# Chemistry of a helical minibinder at a mixed surface of histidyl-tRNA synthetase

The target was bacterial histidyl-tRNA synthetase, the enzyme that attaches histidine to its tRNA; the sequence used may be one domain of it. All structures and binding effects reported here were computed, and experiments would be needed to confirm them.

The site poses a mixed chemical problem. Apolar target residues (I19, F21, V23, I24, A29, W32, I33) lie among acidic ones (E15, E17, E20, D31), with basic K36 and R60 towards the edges. A loop at G26, I27 and S28 separates two helical stretches. A binder must cover the greasy surface without stranding charge on it, and match the charges around it.

Target sequence: MKYKRLPKEELNNLEKEFIEFLVINGISAEDWIKIKDEEHETAEDLIDQFSDVVWEGVLRKTNYLVKLENQIAYYFKCDPDDIHLIRVTEVNGKAIQEVASKKYIKVRETEIFEMIENGCEISDSNSYEMLSQ

Starting minibinder: MIDDLSFSPELRRYIERLIRFLRSGDLRRDHPAYRRVLRAVKRELRRAGHSRVEIYDYLMELVRIYGSDEYLEFLRQL

Predicted complex (target, then binder):
């Protein structure tokens, strides 16, 4: 498993996509009935495979991350080869902006996944692009 | 990104058969034939140099565009 299994709530929200996943994996309706009812380990493996596919799609479309801690806000722009940071810290009653950039060390999607696992949330472009002006 | 303009004649024929299966929703009646065509499409796309992720995205797009709502809804109810 490359990433991690989706929570049941997310799996329920993706029922149509899971059905499409069965189709492109050559799993018939009869196969699926048997797997659901009699082959629970196989069903779990299919759910794990589907979860990795969903994560890959989400991560490939992720262009911004945010992490908010007490008085520090981290805004990330996830470009194809580089990740850019704007860090906003309150020091002595005023906001200080610091910028940094680095190249990805691992595959881009793997690094974004690890950042999410460590408390980042997927965001839109608004905060980062407004701060970078 | 998979560009259909570069497909070999053999791959185009497999893709056309795959699309006919998807549009009809008749995957259930002759699923072994569908599975053979699906396997051939995946094989030929890999031979053309496409990654597993690119092939997945392409096939999901085909299902989204051509997939019969009747069969997909039947599967969902199971």
């Amino acid at each position: 498993m490359k990433y991690k299994r989706l929570p049941k709530e997310e799996l329920n929200n993706l029922e149509k996509e899971f059905i499409e996943f069965l189709v492109i994996n050559g799993i018939s309706a009869e196969d699926w009935i048997k797997i659901k009812d009699e082959e629970h380990e196989t069903a779990e493996d299919l759910i794990d495979q589907f979860s990795d596919v969903v994560w890959e799609g989400v991560l490939r479309k992720t262009n911004y991350l945010v992490k908010l801690e007490n008085q520090i806000a981290y805004y990330f722009k996830c470009d194809p080869d580089d990740i850019h940071l704007i860090r906003v810290t309150e020091v002595n009653g005023k906001a200080i902006q610091e910028v940094a950039s680095k190249k990805y060390i691992k595959v881009r999607e793997t690094e974004i996944f690890e950042m999410i696992e460590n408390g980042c949330e997927i965001s839109d472009s608004n905060s980062y692009e407004m701060l970078s002006q | 990104m998979i560009d259909d303009l570069s497909f070999s004649p053999e791959l185009r024929r497999y893709i056309e058969r795959l699309i006919r299966f998807l549009r009809s929703g008749d995957l259930r009646r002759d699923h072994p034939a569908y599975r053979r065509v699906l396997r051939a499409v995946k094989r030929e796309l890999r031979r053309a140099g496409h990654s597993r992720v690119e092939i997945y995205d392409y096939l999901m797009e085909l299902v989204r565009i051509y997939g019969s709502d009747e069969y997909l809804e039947f599967l969902r109810q199971l």

In the starting model, binder helices 3 and 4 covered the V23 to I24 region, helix 5 lay along I19 and A29, and V53 sat at the R60 edge. Each candidate below was compared with the parent sequence, meaning the best design so far, and replaced it only if predicted to bind better.

## The R60 edge and the I19/A29 surface

The first candidate was V53Y/D57M/F74M. Binder V53 on helix 4 rested against target R60, D57 made no lasting contact, and F74 on helix 5 covered target A29. The V53Y/D57M/F74M mutant was predicted to bind the target more avidly than the parent sequence, and all three substitutions were carried forward. Y53 now reached target V53, E56, G57 and R60, while M57 and M74 made only slight contacts. The larger aromatic side chain probably helped by covering more of this edge, though the three changes were not separated.

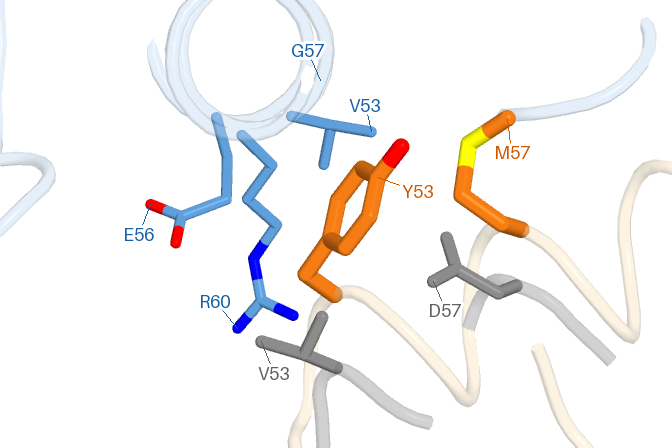
Close-up of V53Y and D57M, with the old side chains in gray, the new ones in orange and target residues V53, E56, G57 and R60 in blue. In every panel, a dashed line is a polar contact in that particular model; the description keeps to bonds found in a majority of the models.

The next candidate, K42R/E54L/L75D, touched three places. K42 on helix 3 hydrogen-bonded through its side chain to the backbone of target I24, E54 on helix 4 formed a salt bridge with target R60, and L75 on helix 5 packed against target I19 and A29. The variant looked, in prediction, like a much worse binder than the parent sequence, which was kept. R42 preserved the hydrogen bond, but L54 and D75 lost their contacts. An acidic group in place of a leucine facing apolar residues is a likely contributor.

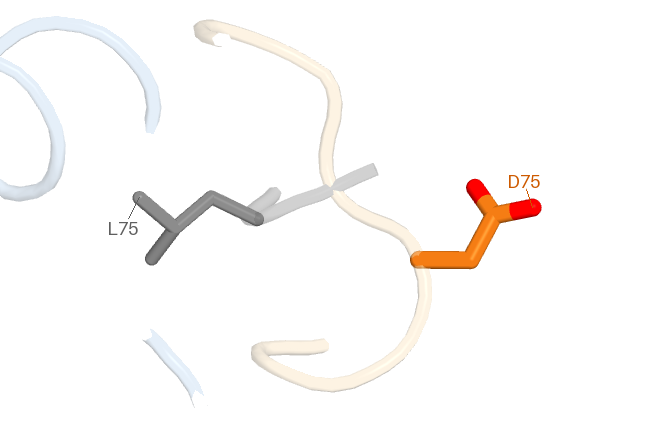
Close-up of L75D, with the old binder laid onto the new pose; no target residue is close enough to be drawn.

## Helix 2 and the lysine at position 42

R28I/D69R followed. R28 on helix 2 had only a light contact with target E30 in this parent, and D69 on helix 5 had none that lasted. The predicted change in binding was an increase, and both substitutions joined the parent sequence. I28 brushed target V23, and R69 stayed free of the target. Elsewhere, binder R76 gained a salt bridge with target E15. These contacts do not clearly show which substitution mattered.

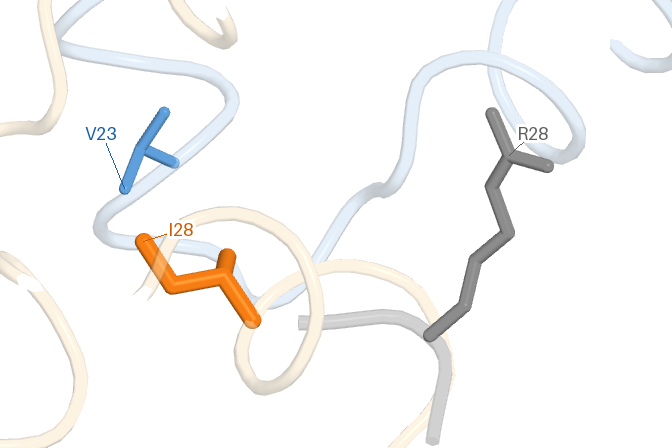
Close-up of R28I, with the old binder laid onto the new pose and target residue V23 drawn.

R29Y/K42Y returned to the lysine. R29 on helix 2 touched target S28 slightly, and K42 still held its hydrogen bond to the backbone of target I24. Versus the parent sequence, the R29Y/K42Y variant was probably the weaker binder, by prediction, and it was dropped. Neither tyrosine kept a steady contact. Loss of the lysine's hydrogen bond may account for part of the decline.

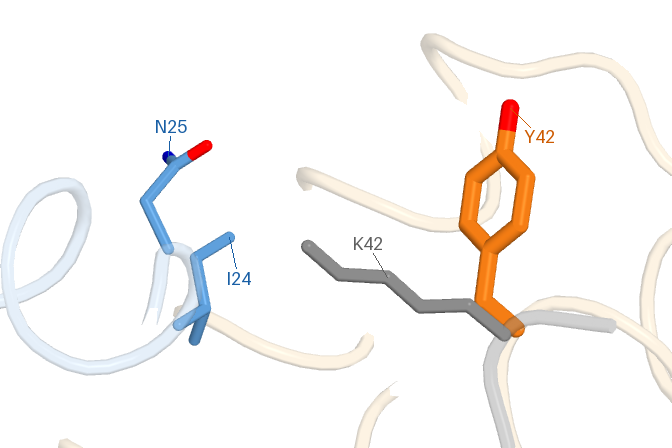
Close-up of K42Y, with target residues I24 and N25 drawn.

## The V23/I24 centre and helix 5

Y34F/Y56N changed two central tyrosines. Y34 on helix 3 hydrogen-bonded to the backbone of target V23; Y56 on helix 4 packed against target F21, I24 and V53 and hydrogen-bonded to N25. Set against the parent sequence, Y34F/Y56N was predicted to be better, and it became the new parent. F34 packed directly against V23, which suits an apolar ring, whereas N56 kept only its contact with I24. The contacts do not explain why losing so much of Y56's surface was tolerated.

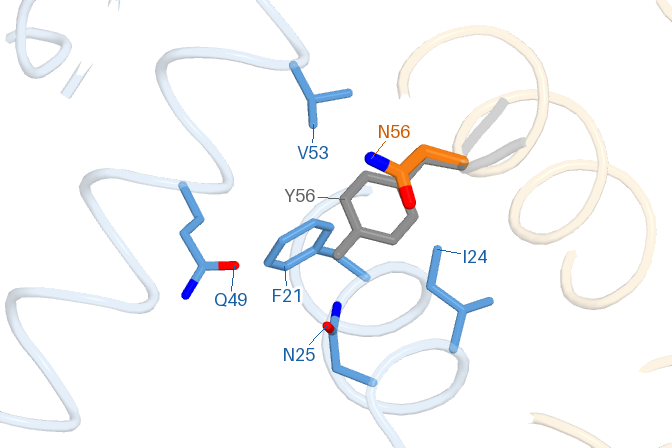
Close-up of Y56N, with target residues F21, I24, N25, Q49 and V53 drawn.

S6R/S24A/Y71L came next. Loop residues S6 and S24 made no steady contact, while Y71 on helix 5 lightly touched target V23, I27, S28 and A29. The S6R/S24A/Y71L mutant was expected to bind the target far less avidly than the parent sequence, which stood. None of the new residues held a contact, and binder H31 and L75 lost packing against G26 and S28, and against W32, respectively. Removing the aromatic ring at 71 may have contributed.

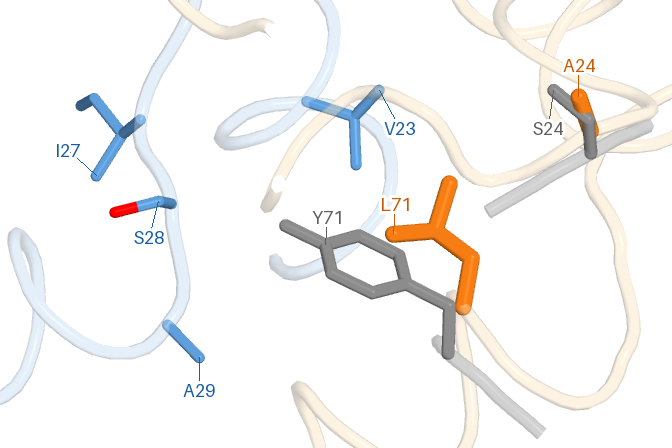
Close-up of Y71L and S24A, with target residues V23, I27, S28 and A29 drawn.

In F34I/E54I/L75P, F34 packed against target V23, E54 grazed R60, and L75 covered I19, A29 and W32. The predicted picture for this variant was of a much worse binder than the parent sequence, and it was set aside. I34 lost its steady contact, I54 still grazed R60, and P75 packed against I33 instead. Binder M74 picked up I19 and A29, evidently without compensating. An isoleucine lacks the flat ring of phenylalanine, which may be one reason V23 was lost.

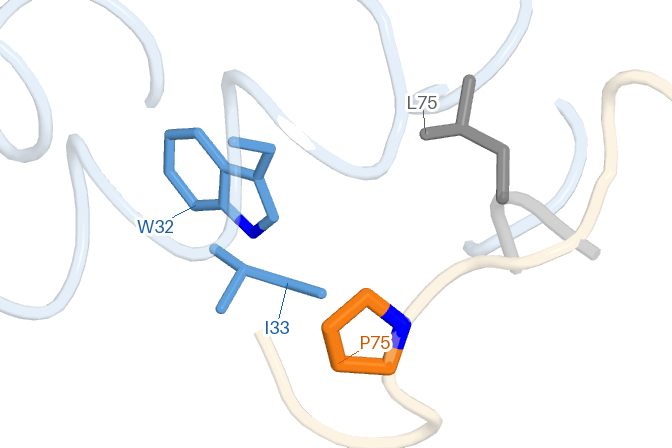
Close-up of L75P, with the old binder laid onto the new pose and target residues W32 and I33 drawn.

K42E/L59V/Y71F altered three helices. K42 hydrogen-bonded to the backbone of target I24, L59 on helix 4 packed against the side of the same residue, and Y71 lightly touched V23, I27, S28 and A29. The predicted change in binding was a large decrease, so the parent sequence remained. The model could not place this variant reliably, so its contacts cannot be read. Reversing the charge at 42 is a plausible factor, but the other two changes are equally untested alone.

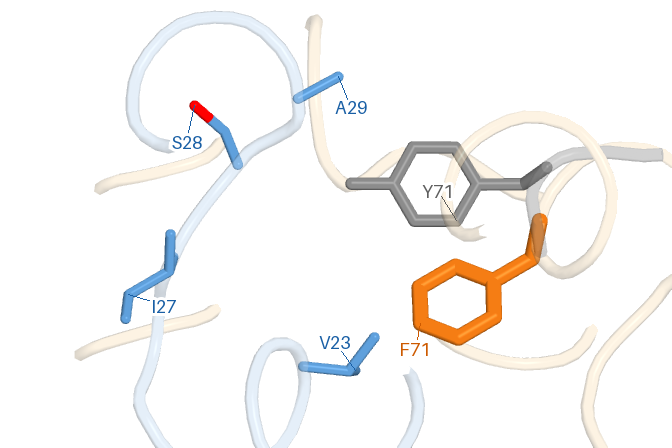
Close-up of Y71F, with the variant laid onto the earlier design's pose and target residues V23, I27, S28 and A29 drawn.

K42V/M60D paired the same lysine with M60 on helix 4, which packed against target E17, E20, F21 and I24. Versus the parent sequence, the K42V/M60D variant was probably much the weaker binder, by prediction, and it was not kept. V42 made no steady contact, D60 only grazed I24, and the whole pose shifted, costing F34 its contact with V23. An acid at 60 is poorly matched to a surface containing E17 and E20, a likely source of repulsion.

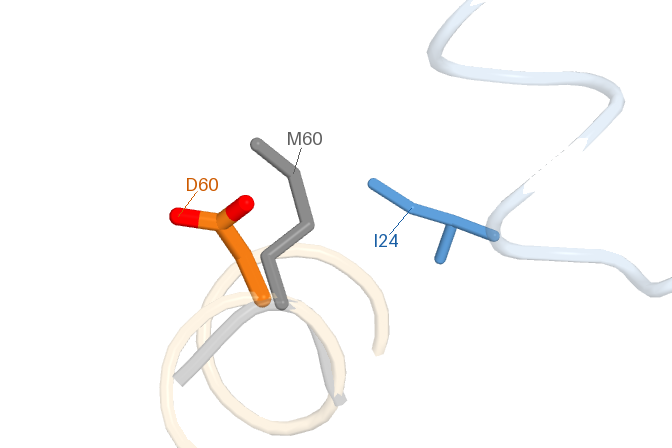
Close-up of M60D, with the old binder laid onto the new pose and target residue I24 drawn.

## The edges of helices 4 and 5

S51R/L72N changed two lightly engaged residues: loop residue S51 grazed target R60, and L72 on helix 5 grazed I19 and V23. Set against the parent sequence, S51R/L72N was predicted to be worse, and the parent was retained. R51 placed a second positive charge near R60, a probable source of repulsion, and N72 lost its contact. The salt bridge between binder R76 and target E15 also disappeared.

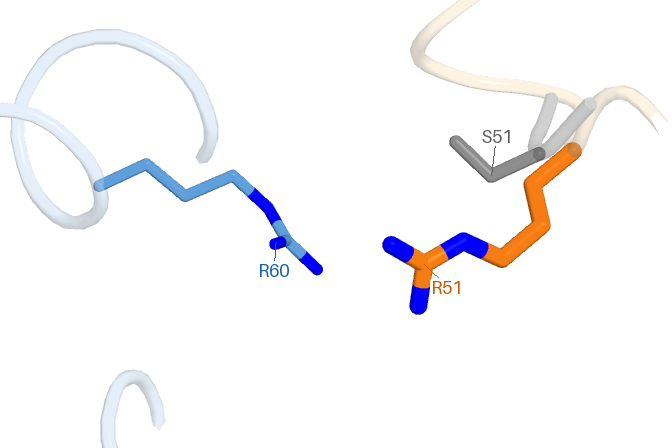
Close-up of S51R, with target residue R60 drawn.

## Helix 3 and the packing beneath it

F34Y/L38K tested two helix 3 residues: F34 packed against target V23, and L38 against I24. The F34Y/L38K mutant was expected to bind the target far less avidly than the parent sequence, and was not adopted. Y34 regained the hydrogen bond to the V23 backbone, and K38 both packed against I24 and hydrogen-bonded to its backbone. New polar contacts therefore did not rescue the prediction; a charged group beside apolar I24 may have been costly.

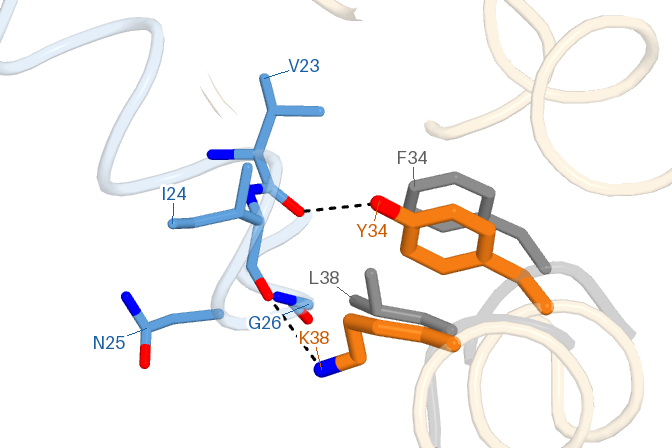
Close-up of L38K and F34Y, with target residues V23, I24, N25 and G26 drawn.

V63N/L75M involved V63 on helix 4, packed against target E20 and V23, and L75, packed against I19, A29 and W32. In prediction, the variant looked like a much worse binder than the parent sequence, and it was dropped. N63 made only glancing contacts, while M75 kept I19 and A29, gained S28 and lost W32. Binder M60 and R64 also lost packing against E20, and R76 lost its salt bridge with E15. Polar asparagine is probably a poor substitute for valine beside V23.

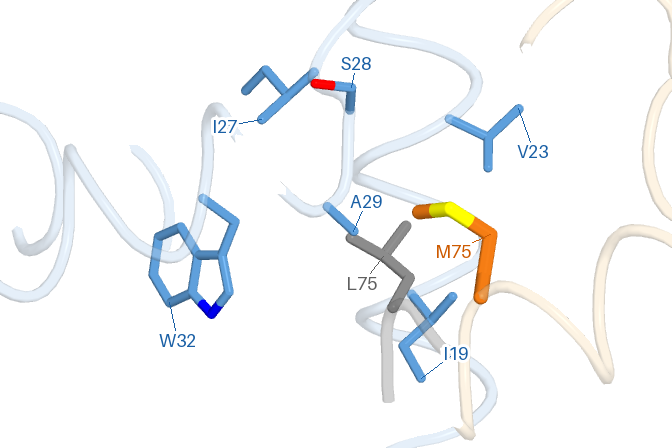
Close-up of L75M, with target residues I19, V23, I27, S28, A29 and W32 drawn.

F34I/L75V shortened two apolar side chains, one facing target V23 and the other I19, A29 and W32. The predicted change in binding was a decrease, plain but not large, so neither substitution was kept. I34 had no steady contact, and V75 held I19 and A29 but not W32. Binder R76 lost its salt bridge with E15, and the backbone of L78 lost its hydrogen bond to K36. Reduced side-chain size probably left the apolar surface less well covered.

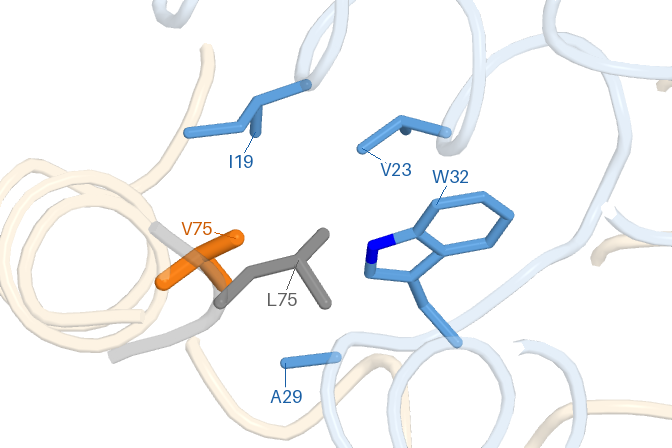
Close-up of L75V, with target residues I19, V23, A29 and W32 drawn.

L22R/L38V combined L22 on helix 1, which grazed target V23, with L38, which packed against I24. Versus the parent sequence, the L22R/L38V variant was probably much the weaker binder, by prediction, and the parent stood. No reliable placement emerged, so the contacts offer no explanation. The introduced charge at 22 and the smaller side chain at 38 are both possible causes.

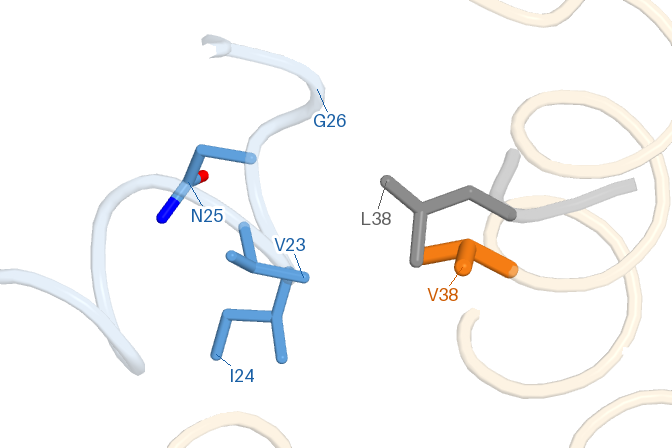
Close-up of L38V, with target residues V23, I24, N25 and G26 drawn.

F34M/K42E again paired the residue facing target V23 with the lysine bound to the I24 backbone. Set against the parent sequence, F34M/K42E was predicted to be far worse, and it was rejected. M34 still packed against V23, but E42 lost its hydrogen bond, and contacts from H31 to S28 and from L75 to W32 disappeared. With the V23 contact preserved, the charge reversal at 42 is the likelier, though unproven, cause.

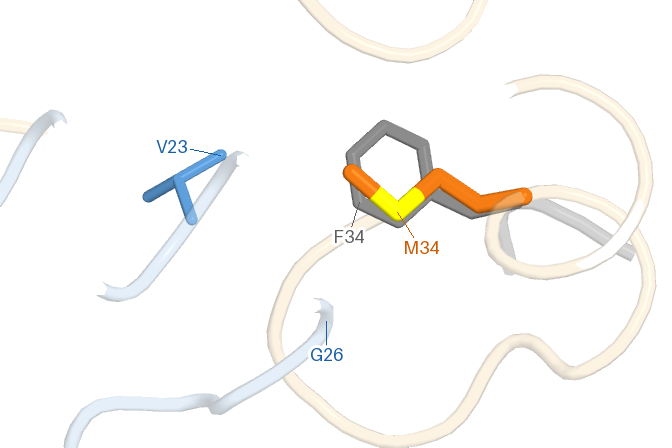
Close-up of F34M, with target residues V23 and G26 drawn.

## Return to the R60 edge

Y53R/E54S revisited helix 4, where Y53 packed against target E56, G57 and R60, and E54 grazed R60. The Y53R/E54S mutant was expected to bind the target far less avidly than the parent sequence, which was retained. R53 formed a salt bridge with E56 but sat close to positively charged K2, and S54 hydrogen-bonded to R60. Binder R76 lost its salt bridge with E15, and L75 its contact with W32. Repulsion from K2 may have offset the new salt bridge.

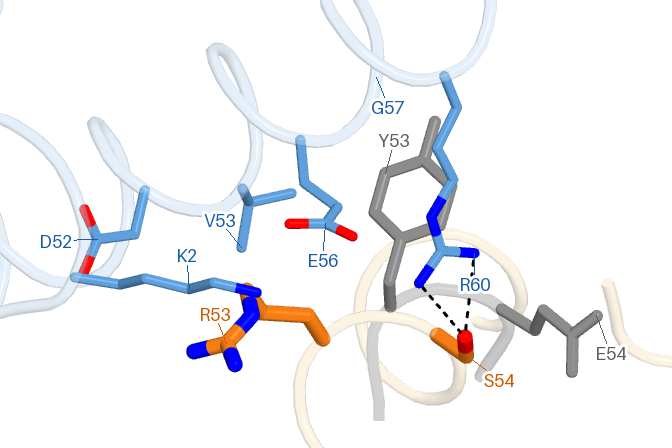
Close-up of Y53R and E54S, with target residues K2, D52, V53, E56, G57 and R60 drawn.

## The final design

The best design was the parent carrying R28I, Y34F, V53Y, Y56N, D57M, D69R and F74M. It was predicted to bind far better than the starting minibinder, with a confidently modelled interface.

Final sequence: MIDDLSFSPELRRYIERLIRFLRSGDLIRDHPAFRRVLRAVKRELRRAGHSRYEINMYLMELVRIYGSREYLEMLRQL

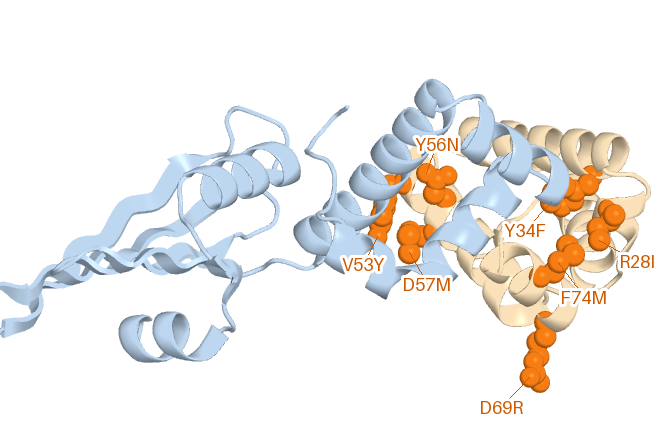
The whole final complex, with the target in pale blue, the binder in pale orange and the side chains that differ from the start as orange spheres.

## What this target wants from a binder

The predictions favor an apolar core with selective polar contacts around it. At binder position 34, phenylalanine against target V23 was preferred; tyrosine, isoleucine and methionine appeared only in weaker combinations. L38, L59 and M60 cover I24, and V63 adds contact with V23. Charge or lost bulk at these positions accompanied large predicted losses, always alongside another change.

L75 should probably stay leucine, spanning I19, A29 and W32: aspartate, proline, methionine and valine all occurred in weaker candidates. Y71 also merits caution, since both replacements came with large losses despite its light contacts.

Lysine at 42 is favored for its hydrogen bond to the I24 backbone. Tyrosine, glutamate and valine were all in weaker candidates; arginine kept the bond, but its partners leave its own effect unknown. At the R60 edge, tyrosine at 53 is favored over the arginine tried there, and added positive charge near R60 or K2 is best avoided. R64 and R76 suit E20 and E15, and loss of the R76 to E15 salt bridge accompanied several weaker predictions.

New hydrogen bonds or salt bridges did not reliably offset lost apolar packing. The gain with N56, despite fewer contacts, is a reminder that contacts alone do not explain every prediction.